The target was a DUF1643 domain-containing protein from Bifidobacterium, possibly one domain of the full protein. Its binding site consisted mostly of loops, with a stretch of helix alongside, and carried several lysines and arginines.

Target sequence: MRRLIAEMPNTYIRSLADISEDGRYRYELSRTWDDALPSIAFILLNPSTADAYTDDRTVEHCVAYARRWGYGTVSMYNLYAYRTTYPKELEAQGFPIGPQNDEILKSVAASGIRIIVAWGNNAPAERINAVMAIIGRPVECLGINKNGSPKHPSRLSYNLQPQAWPY

The starting design was an 86-residue minibinder: VQALREAIDDDQEELRFNQQGLREVRREFREALRESSDREERRQLRQNKRKIVRTLNEILRELRQDIRSNRRALRRELRRLGLPLR

Co-folded model of the target and the binder:
Amino acid sequence: MRRLIAEMPNTYIRSLADISEDGRYRYELSRTWDDALPSIAFILLNPSTADAYTDDRTVEHCVAYARRWGYGTVSMYNLYAYRTTYPKELEAQGFPIGPQNDEILKSVAASGIRIIVAWGNNAPAERINAVMAIIGRPVECLGINKNGSPKHPSRLSYNLQPQAWPY
Amino acid sequence: VQALREAIDDDQEELRFNQQGLREVRREFREALRESSDREERRQLRQNKRKIVRTLNEILRELRQDIRSNRRALRRELRRLGLPLR
Repeated sequence: MRRLIAEMPNTYIRSLADISEDGRYRYELSRTWDDALPSIAFILLNPSTADAYTDDRTVEHCVAYARRWGYGTVSMYNLYAYRTTYPKELEAQGFPIGPQNDEILKSVAASGIRIIVAWGNNAPAERINAVMAIIGRPVECLGINKNGSPKHPSRLSYNLQPQAWPY
Repeated sequence: VQALREAIDDDQEELRFNQQGLREVRREFREALRESSDREERRQLRQNKRKIVRTLNEILRELRQDIRSNRRALRRELRRLGLPLR
């Protein structure tokens, strides 16, 4: 089984995806373009089409932000590890977290990596509270929706800076 | 009604930021092209600019569509509730 390192076109020196054996869960996706620069983490709602070989608009935005902010690696995580492009399917499946997701989020929190939360305005409050208890420290976001949730990157301007997310 | 107004306001704010972003990306790449003398680097800069501009234009179109849709839904809901149309 080969999931951690894949050949990439000219853009990245490493491109990784941690996908479960049955393909249902993606626990981590990362892209490295400069080993000499620090890493940054994003926590989103759930994974869609991106894998070790393919970027979607969300990954492209996060990579663009990280490059502009001076990072060399982006690592992407989720409130739910269940892979789907359809938000209704996430709900229809009962919001599957994925059996390894909380353990991975604990590792991310313990590493001290800078964390940007960006799951949008539709995340269940119970899951947000659980993940914030796992993180146990202040986080940042790309912006704040009127209802207080952190903005998702897929429709945001490329020219922005992270800000504190008041939880 | 409140949720529809908030969604419209959020989308309008994002529309303004992406319009400004498009202008800034175009300026940024124009400056980078002027400073580059390497043929392959210049070709890559043009390809990247075209992709980013295409993505920003898609985002602007999606935001405009959502604003129109939410304004229609808001007008319907205000009529249903007997409230002023705004």

All structures and binding effects described here were predicted, and none were measured.

In the starting model, binder helix 1 ran along the target loop from K146 to N159. Helix 2 met target R155 and Y158 in that loop, plus R57 and E60 on the neighbouring helix. Each variant was made from and compared with the best design up to that point, which I call the parent sequence.

## Variant 1: N18V

Predicted binding of the N18V variant fell far behind that of the parent sequence. Binder N18, on helix 1, had hydrogen-bonded to the backbone of target R155. Valine's side chain cannot make that bond, which may have mattered for anchoring the helix. The variant could not be placed reliably on the target.

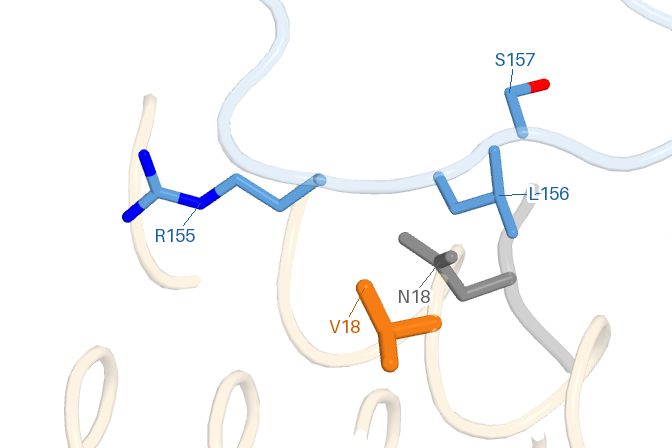
N18V beside target R155, L156 and S157, with the old side chain gray, the new one orange and target residues blue. Here and below, any dashes link polar atoms that lie close in one sampled model; only those that persist from model to model count as bonds in the text.

## Variant 2: E13I

E13I made the binder far less sticky toward the target in the prediction. Binder E13, also on helix 1, had formed a salt bridge with target K151. No dependable complex emerged, but the swap plausibly hurt by offering that lysine a hydrocarbon in place of an opposite charge.

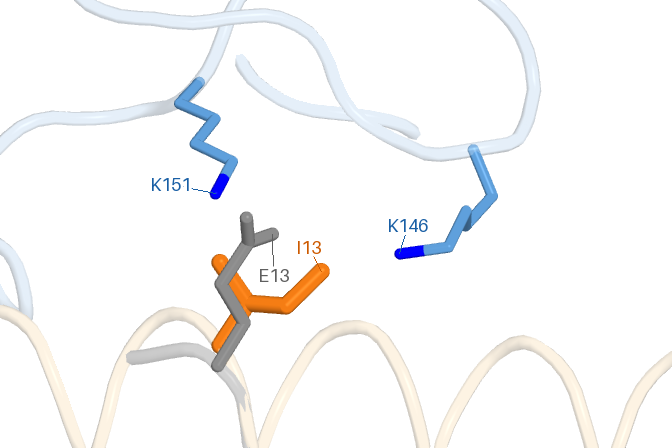
E13I laid onto the parent's pose, near target K146 and K151.

## Variant 3: E14S/I52V

Computed affinity after E14S/I52V turned out essentially unchanged, so the parent sequence stayed. Binder E14 had paired with target K151 and rested against L156, whereas serine only grazed K151 and R155. On helix 2, V52 kept the isoleucine's contact with target Y158 and added A6. Binder F17 also settled against target S157 and L160. Either the E14 salt bridge was dispensable here or the new packing offset its loss.

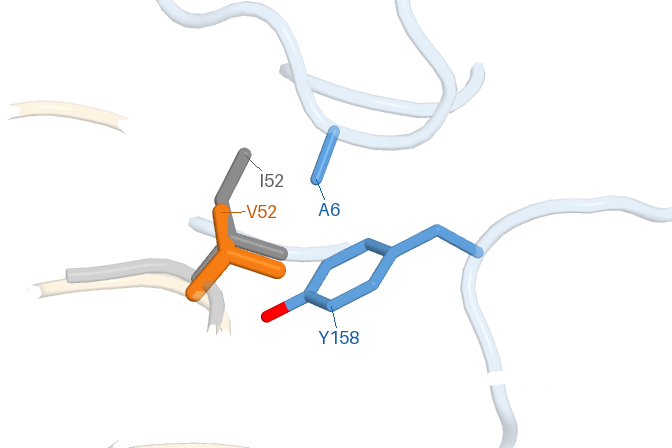
I52V with target A6 and Y158.

## Variant 4: D10W/I59H

With D10W/I59H, modelled binding came out much weaker. Binder D10 had lain against target K146 and formed a salt bridge with it, while I59 on helix 2 had packed against target R57 and R155. One swap replaced a small acid with a bulky ring, and the other made a hydrophobic contact more polar. With no trustworthy pose and two changes at once, neither could be singled out.

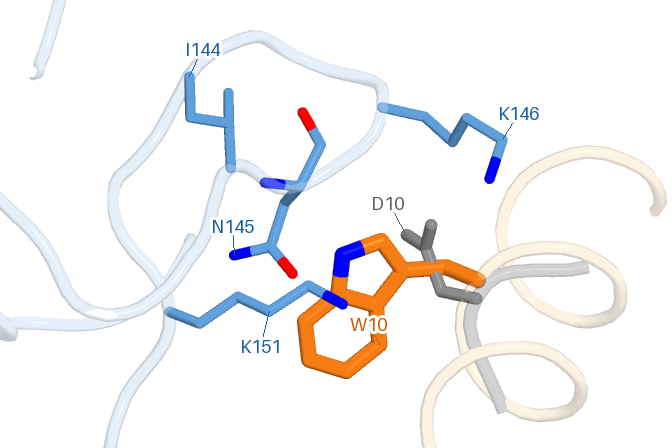
D10W overlaid on the parent's pose, among target I144, N145, K146 and K151.

## Variant 5: E14A/E62D

The predicted outcome for E14A/E62D was a large loss of affinity. Alanine removed the acid that had paired with target K151, and aspartate shortened the helix 2 side chain that had bridged target R57 and R155. The new contacts were uncertain. Since serine had been tolerated at binder position 14, lost reach at 62 was a reasonable suspect, though it was never tested alone.

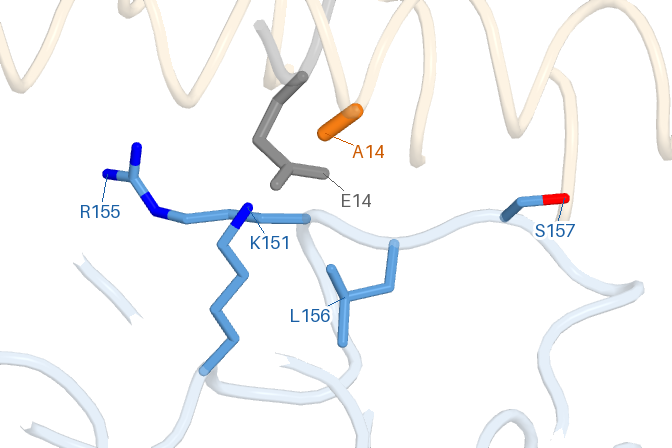
E14A near target K151, R155, L156 and S157.

## Variant 6: D10S/D66Q

Binding after D10S/D66Q was predicted to be far worse than for the parent sequence. Both swaps neutralised salt-bridging acids: binder D10 had paired with target K146, and D66 on helix 2 with target R155. The model found no convincing placement, perhaps because two attractions to this basic surface vanished together.

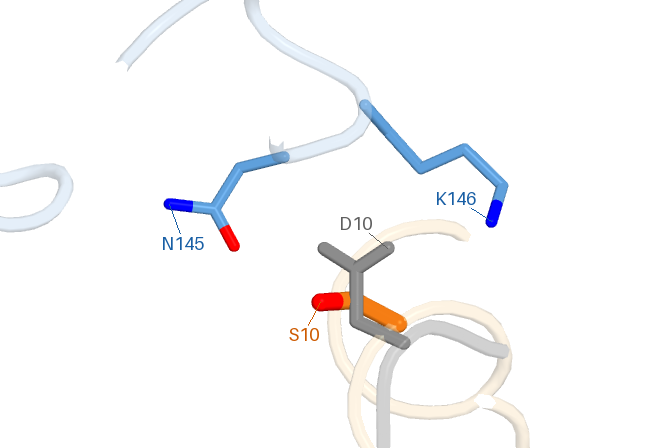
D10S superimposed on the parent's pose, beside target N145 and K146.

## Variant 7: D10T/I59V

The D10T/I59V variant trailed the parent sequence by a wide margin in computed binding. Threonine offered no charge to target K146 and is generally a poor helix former. Valine had one carbon fewer than isoleucine to lay against target R57 and R155. Either could have contributed, but the pose was too uncertain to say.

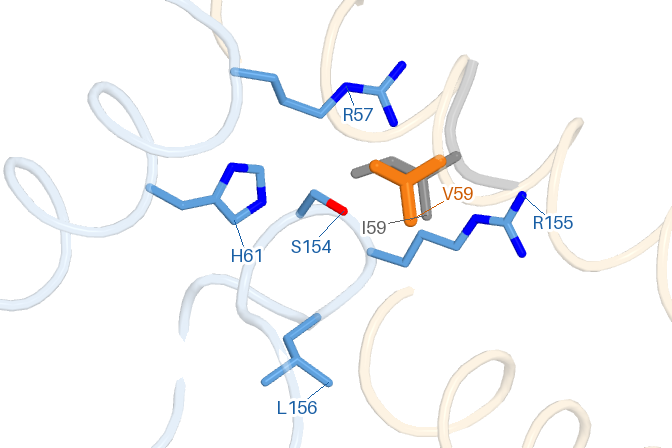
I59V laid onto the parent's pose, with target R57, H61 and R155.

## Variant 8: L56W

L56W left the binder with a much weaker predicted hold on the target. Binder L56, on helix 2, had packed against target Y158. Tryptophan is also hydrophobic, so the size or shape of its double ring was the likelier problem, although there was no reliable structure to show a clash.

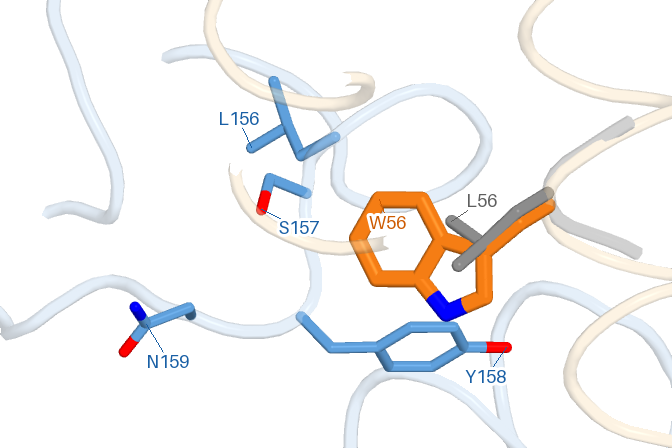
L56W overlaid on the parent's pose, beside target L156, S157, Y158 and N159.

## Variant 9: L56Y

Predicted affinity following L56Y turned out far higher, and this variant became the parent sequence. Where leucine had simply touched target Y158, tyrosine packed against S157 and Y158 and hydrogen-bonded to both S157 and the Y158 backbone. Binder T55 also gained contact with target Y158. Given the tryptophan result, aromatic bulk alone seemed insufficient. A single ring tipped with a hydroxyl apparently matched both the space and the loop's polar groups.

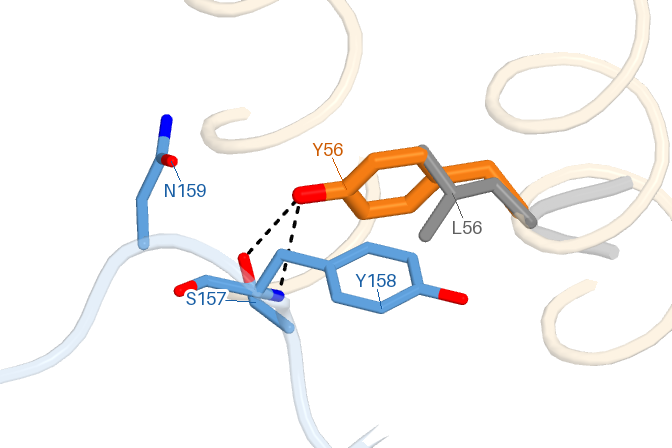
L56Y with target S157, Y158 and N159.

## Variant 10: D10L/K51H

With D10L/K51H, computed binding came out far weaker than for the new parent sequence. There, binder D10 had held target K146 through packing, a salt bridge and a hydrogen bond to its backbone, while K51 on helix 2 had paired with target E60. Leucine is nonpolar and histidine mostly uncharged, so both charge pairs were probably lost. No clear binding mode was found.

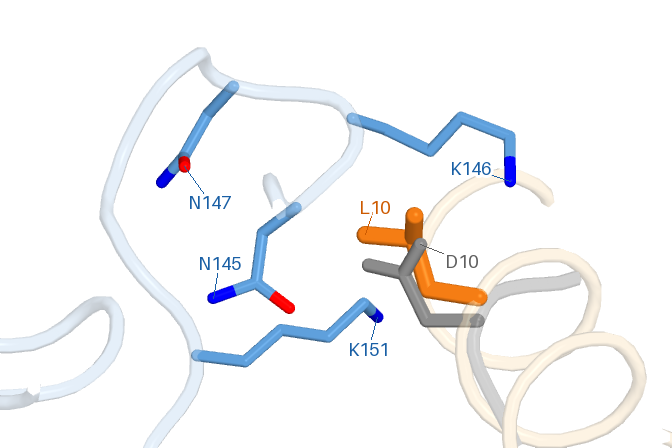
D10L superimposed on the parent's pose, near target N145, K146, N147 and K151.

## Variant 11: N18F/I59R

For N18F/I59R, the prediction was a steep drop in affinity. Binder N18 had been hydrogen-bonding to the backbone of target R155 and S157, which a phenyl ring cannot do. I59R introduced a positive charge where isoleucine had rested on target R57 and R155. Lost bonds and repulsion were both plausible, but the complex was too uncertain to check.

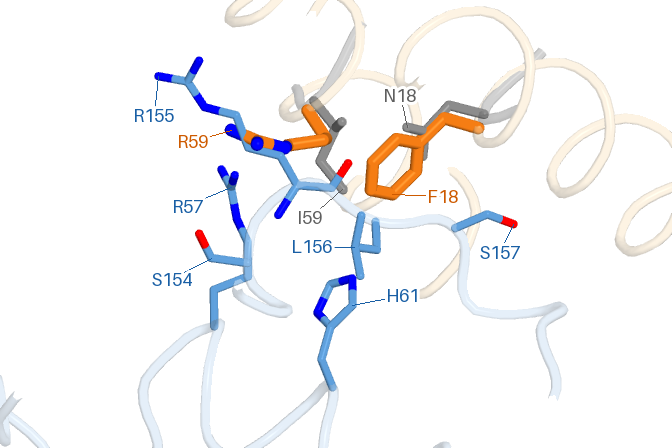
N18F/I59R laid onto the parent's pose, with target R57, H61, R155 and S157.

## Variant 12: E14D/T55I

Modelled binding after E14D/T55I was much worse. Binder D14 kept the salt bridge to target K151 but leaned on R155 instead of L156, and I55 touched target Y158 as threonine had. Binder N18, I59 and E62 gained packing against target L156, H61 and R57 respectively, while binder K51 lost its salt bridge to target E60. These mixed changes did not explain so large a drop.

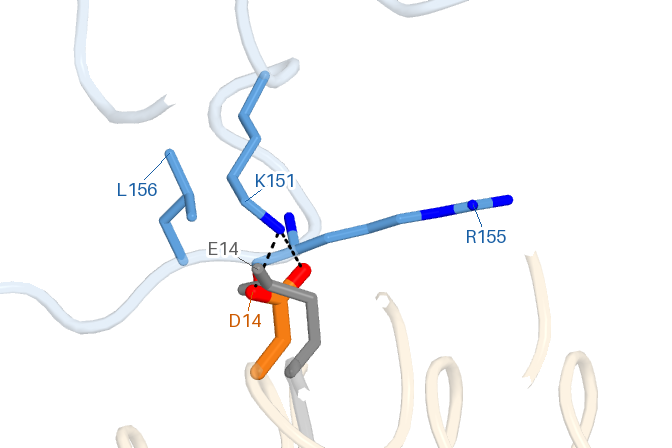
E14D beside target K151, R155 and L156.

## Variant 13: L63Y

Predicted binding of the L63Y variant trailed that of the parent sequence. On helix 2, tyrosine preserved the leucine's packing against target R155 and added a hydrogen bond to its backbone. Binder Q44 also gained a hydrogen bond to target N10. However, target K146 lost its packing with binder E6, its backbone hydrogen bond with D10 and its salt bridge with E13. The local gain may have cost helix 1 part of its grip.

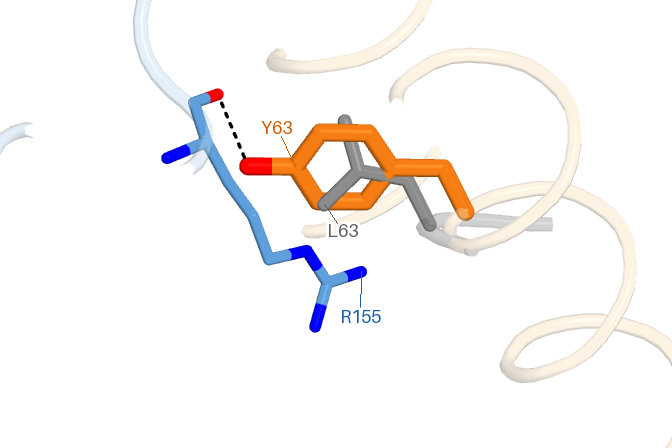
L63Y next to target R155.

## Variant 14: E6W/F17D

E6W/F17D made the binder stickier in the prediction, and both helix 1 swaps joined L56Y in the parent sequence. Binder E6 had packed against target K146, whereas the broader tryptophan covered both K146 and N147. Binder position 17 only brushed target S157, before and after. The contacts pointed toward W6, but the added negative charge of D17 might also have suited this basic site, and neither swap was tested alone.

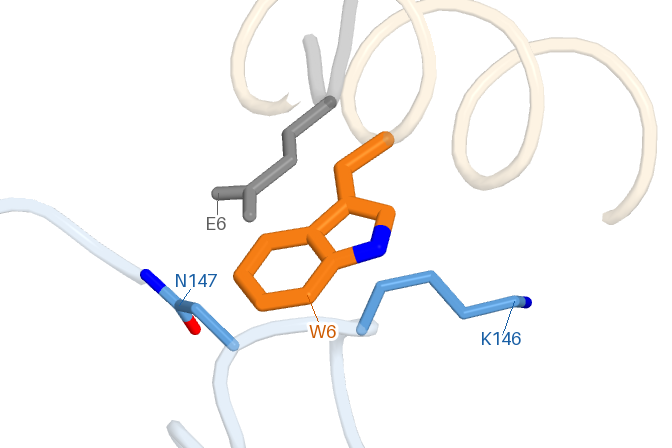
E6W with target K146 and N147.

## Variant 15: E14K

Computed affinity following E14K turned out lower. Binder E14 had formed salt bridges with target K151 and R155 and packed against L156, while lysine made only glancing contact with R155 and L156. Binder W6, D9 and D10 also lost packing against target N147, K146 and N145 respectively. Since neutral serine had been tolerated in an earlier pair, repulsion from the reversed charge was a likely contributor.

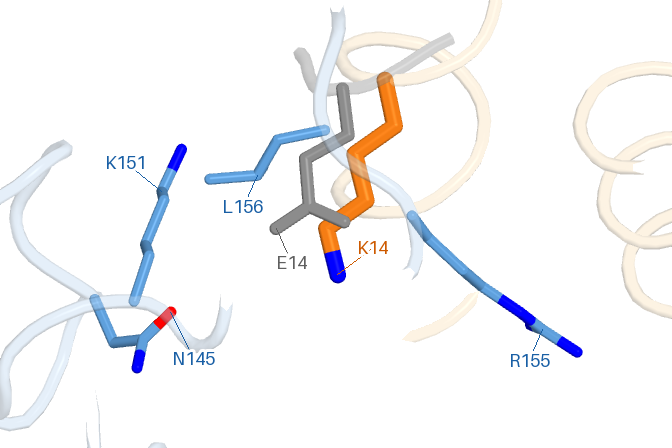
E14K near target N145, K151, R155 and L156.

## Variant 16: D10N

With D10N, predicted binding came out about equal to that of the parent sequence, which was retained. Asparagine gave up the salt bridge with target K146 but kept the hydrogen bond to its backbone and the packing against N145 and K146. This suggested that shape and hydrogen bonding mattered more than charge here. The earlier swaps at binder position 10 had altered all three, though each came with a second swap that could have caused the loss.

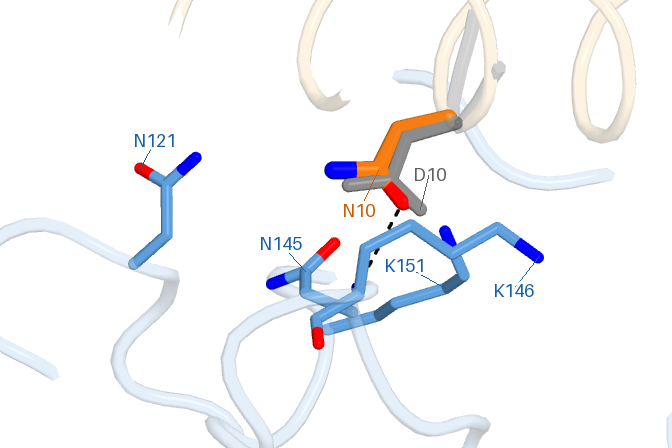
D10N among target N121, N145, K146 and K151.

## Variant 17: D17L/N18E

The predicted result of D17L/N18E was a large loss of affinity. Binder L17, like the aspartate, hardly reached target S157. E18 packed along target R155 to S157 and hydrogen-bonded to S157 and the backbone of L156 and S157, but lacked the asparagine's bond to the R155 backbone.

The binder also shifted, bringing its V25 against target L4, and its Y56 and I59 against target L156. Meanwhile, binder E14, E24 and I52 lost contact with target L156, N159 and Y158 respectively. Glutamate is longer and lacks asparagine's hydrogen-bond donor, so it may have forced a poorer fit, although a role for D17L could not be excluded.

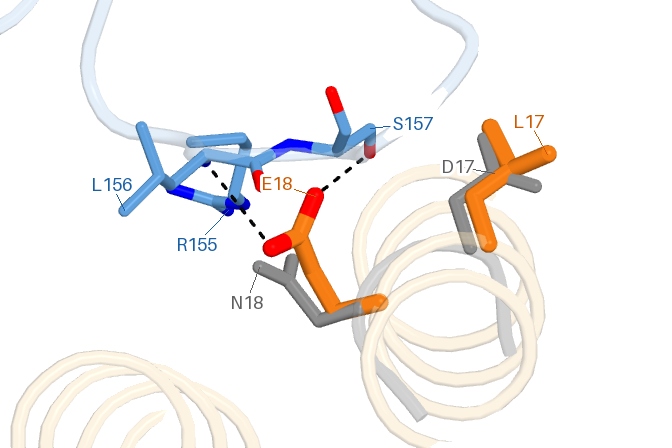
D17L/N18E beside target R155, L156 and S157.

## The best design and what the predictions favored

The best design was variant 14, which carried E6W/F17D/L56Y relative to the start. It was predicted to bind far better than the starting design, with a confidently modelled interface.

Final sequence: VQALRWAIDDDQEELRDNQQGLREVRREFREALRESSDREERRQLRQNKRKIVRTYNEILRELRQDIRSNRRALRRELRRLGLPLR

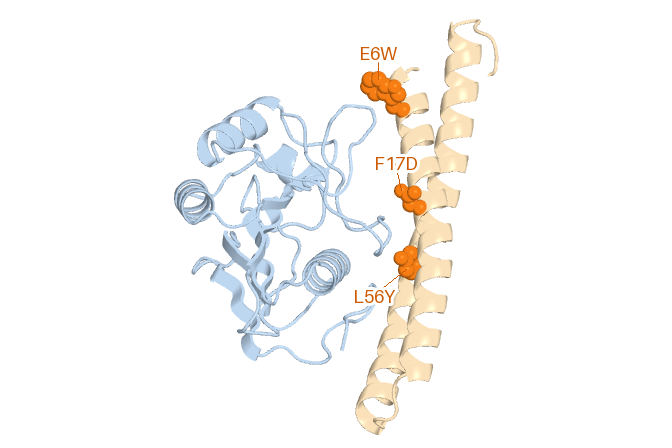
The whole final complex, with the target pale blue, the binder pale orange and the E6W/F17D/L56Y side chains as orange spheres.

The clearest preference was for tyrosine at binder position 56, where it combined packing and hydrogen bonding at target S157 and Y158. On helix 1, the predictions favored asparagine at 18 for bonding to the same loop's backbone, and glutamate at 13 facing the target lysines. Position 10 accepted aspartate or asparagine. Glutamate suited position 14, though serine was tolerated alongside I52V, and W6 and D17 were favored as a pair.

On helix 2, the best design retained hydrophobic I59 and L63 against the target arginines, acidic E58, E62 and D66 to pair with them, and K51 opposite target E60. Support for most of these came only from contacts or double swaps.

The predictions argued against tryptophan at 56, valine at 18, isoleucine at 13, lysine at 14 and tyrosine at 63. Overall, they favored a largely acidic binder face with well-fitted hydrogen bonds to the loop backbone, and did not reward new contacts that came at the expense of existing ones.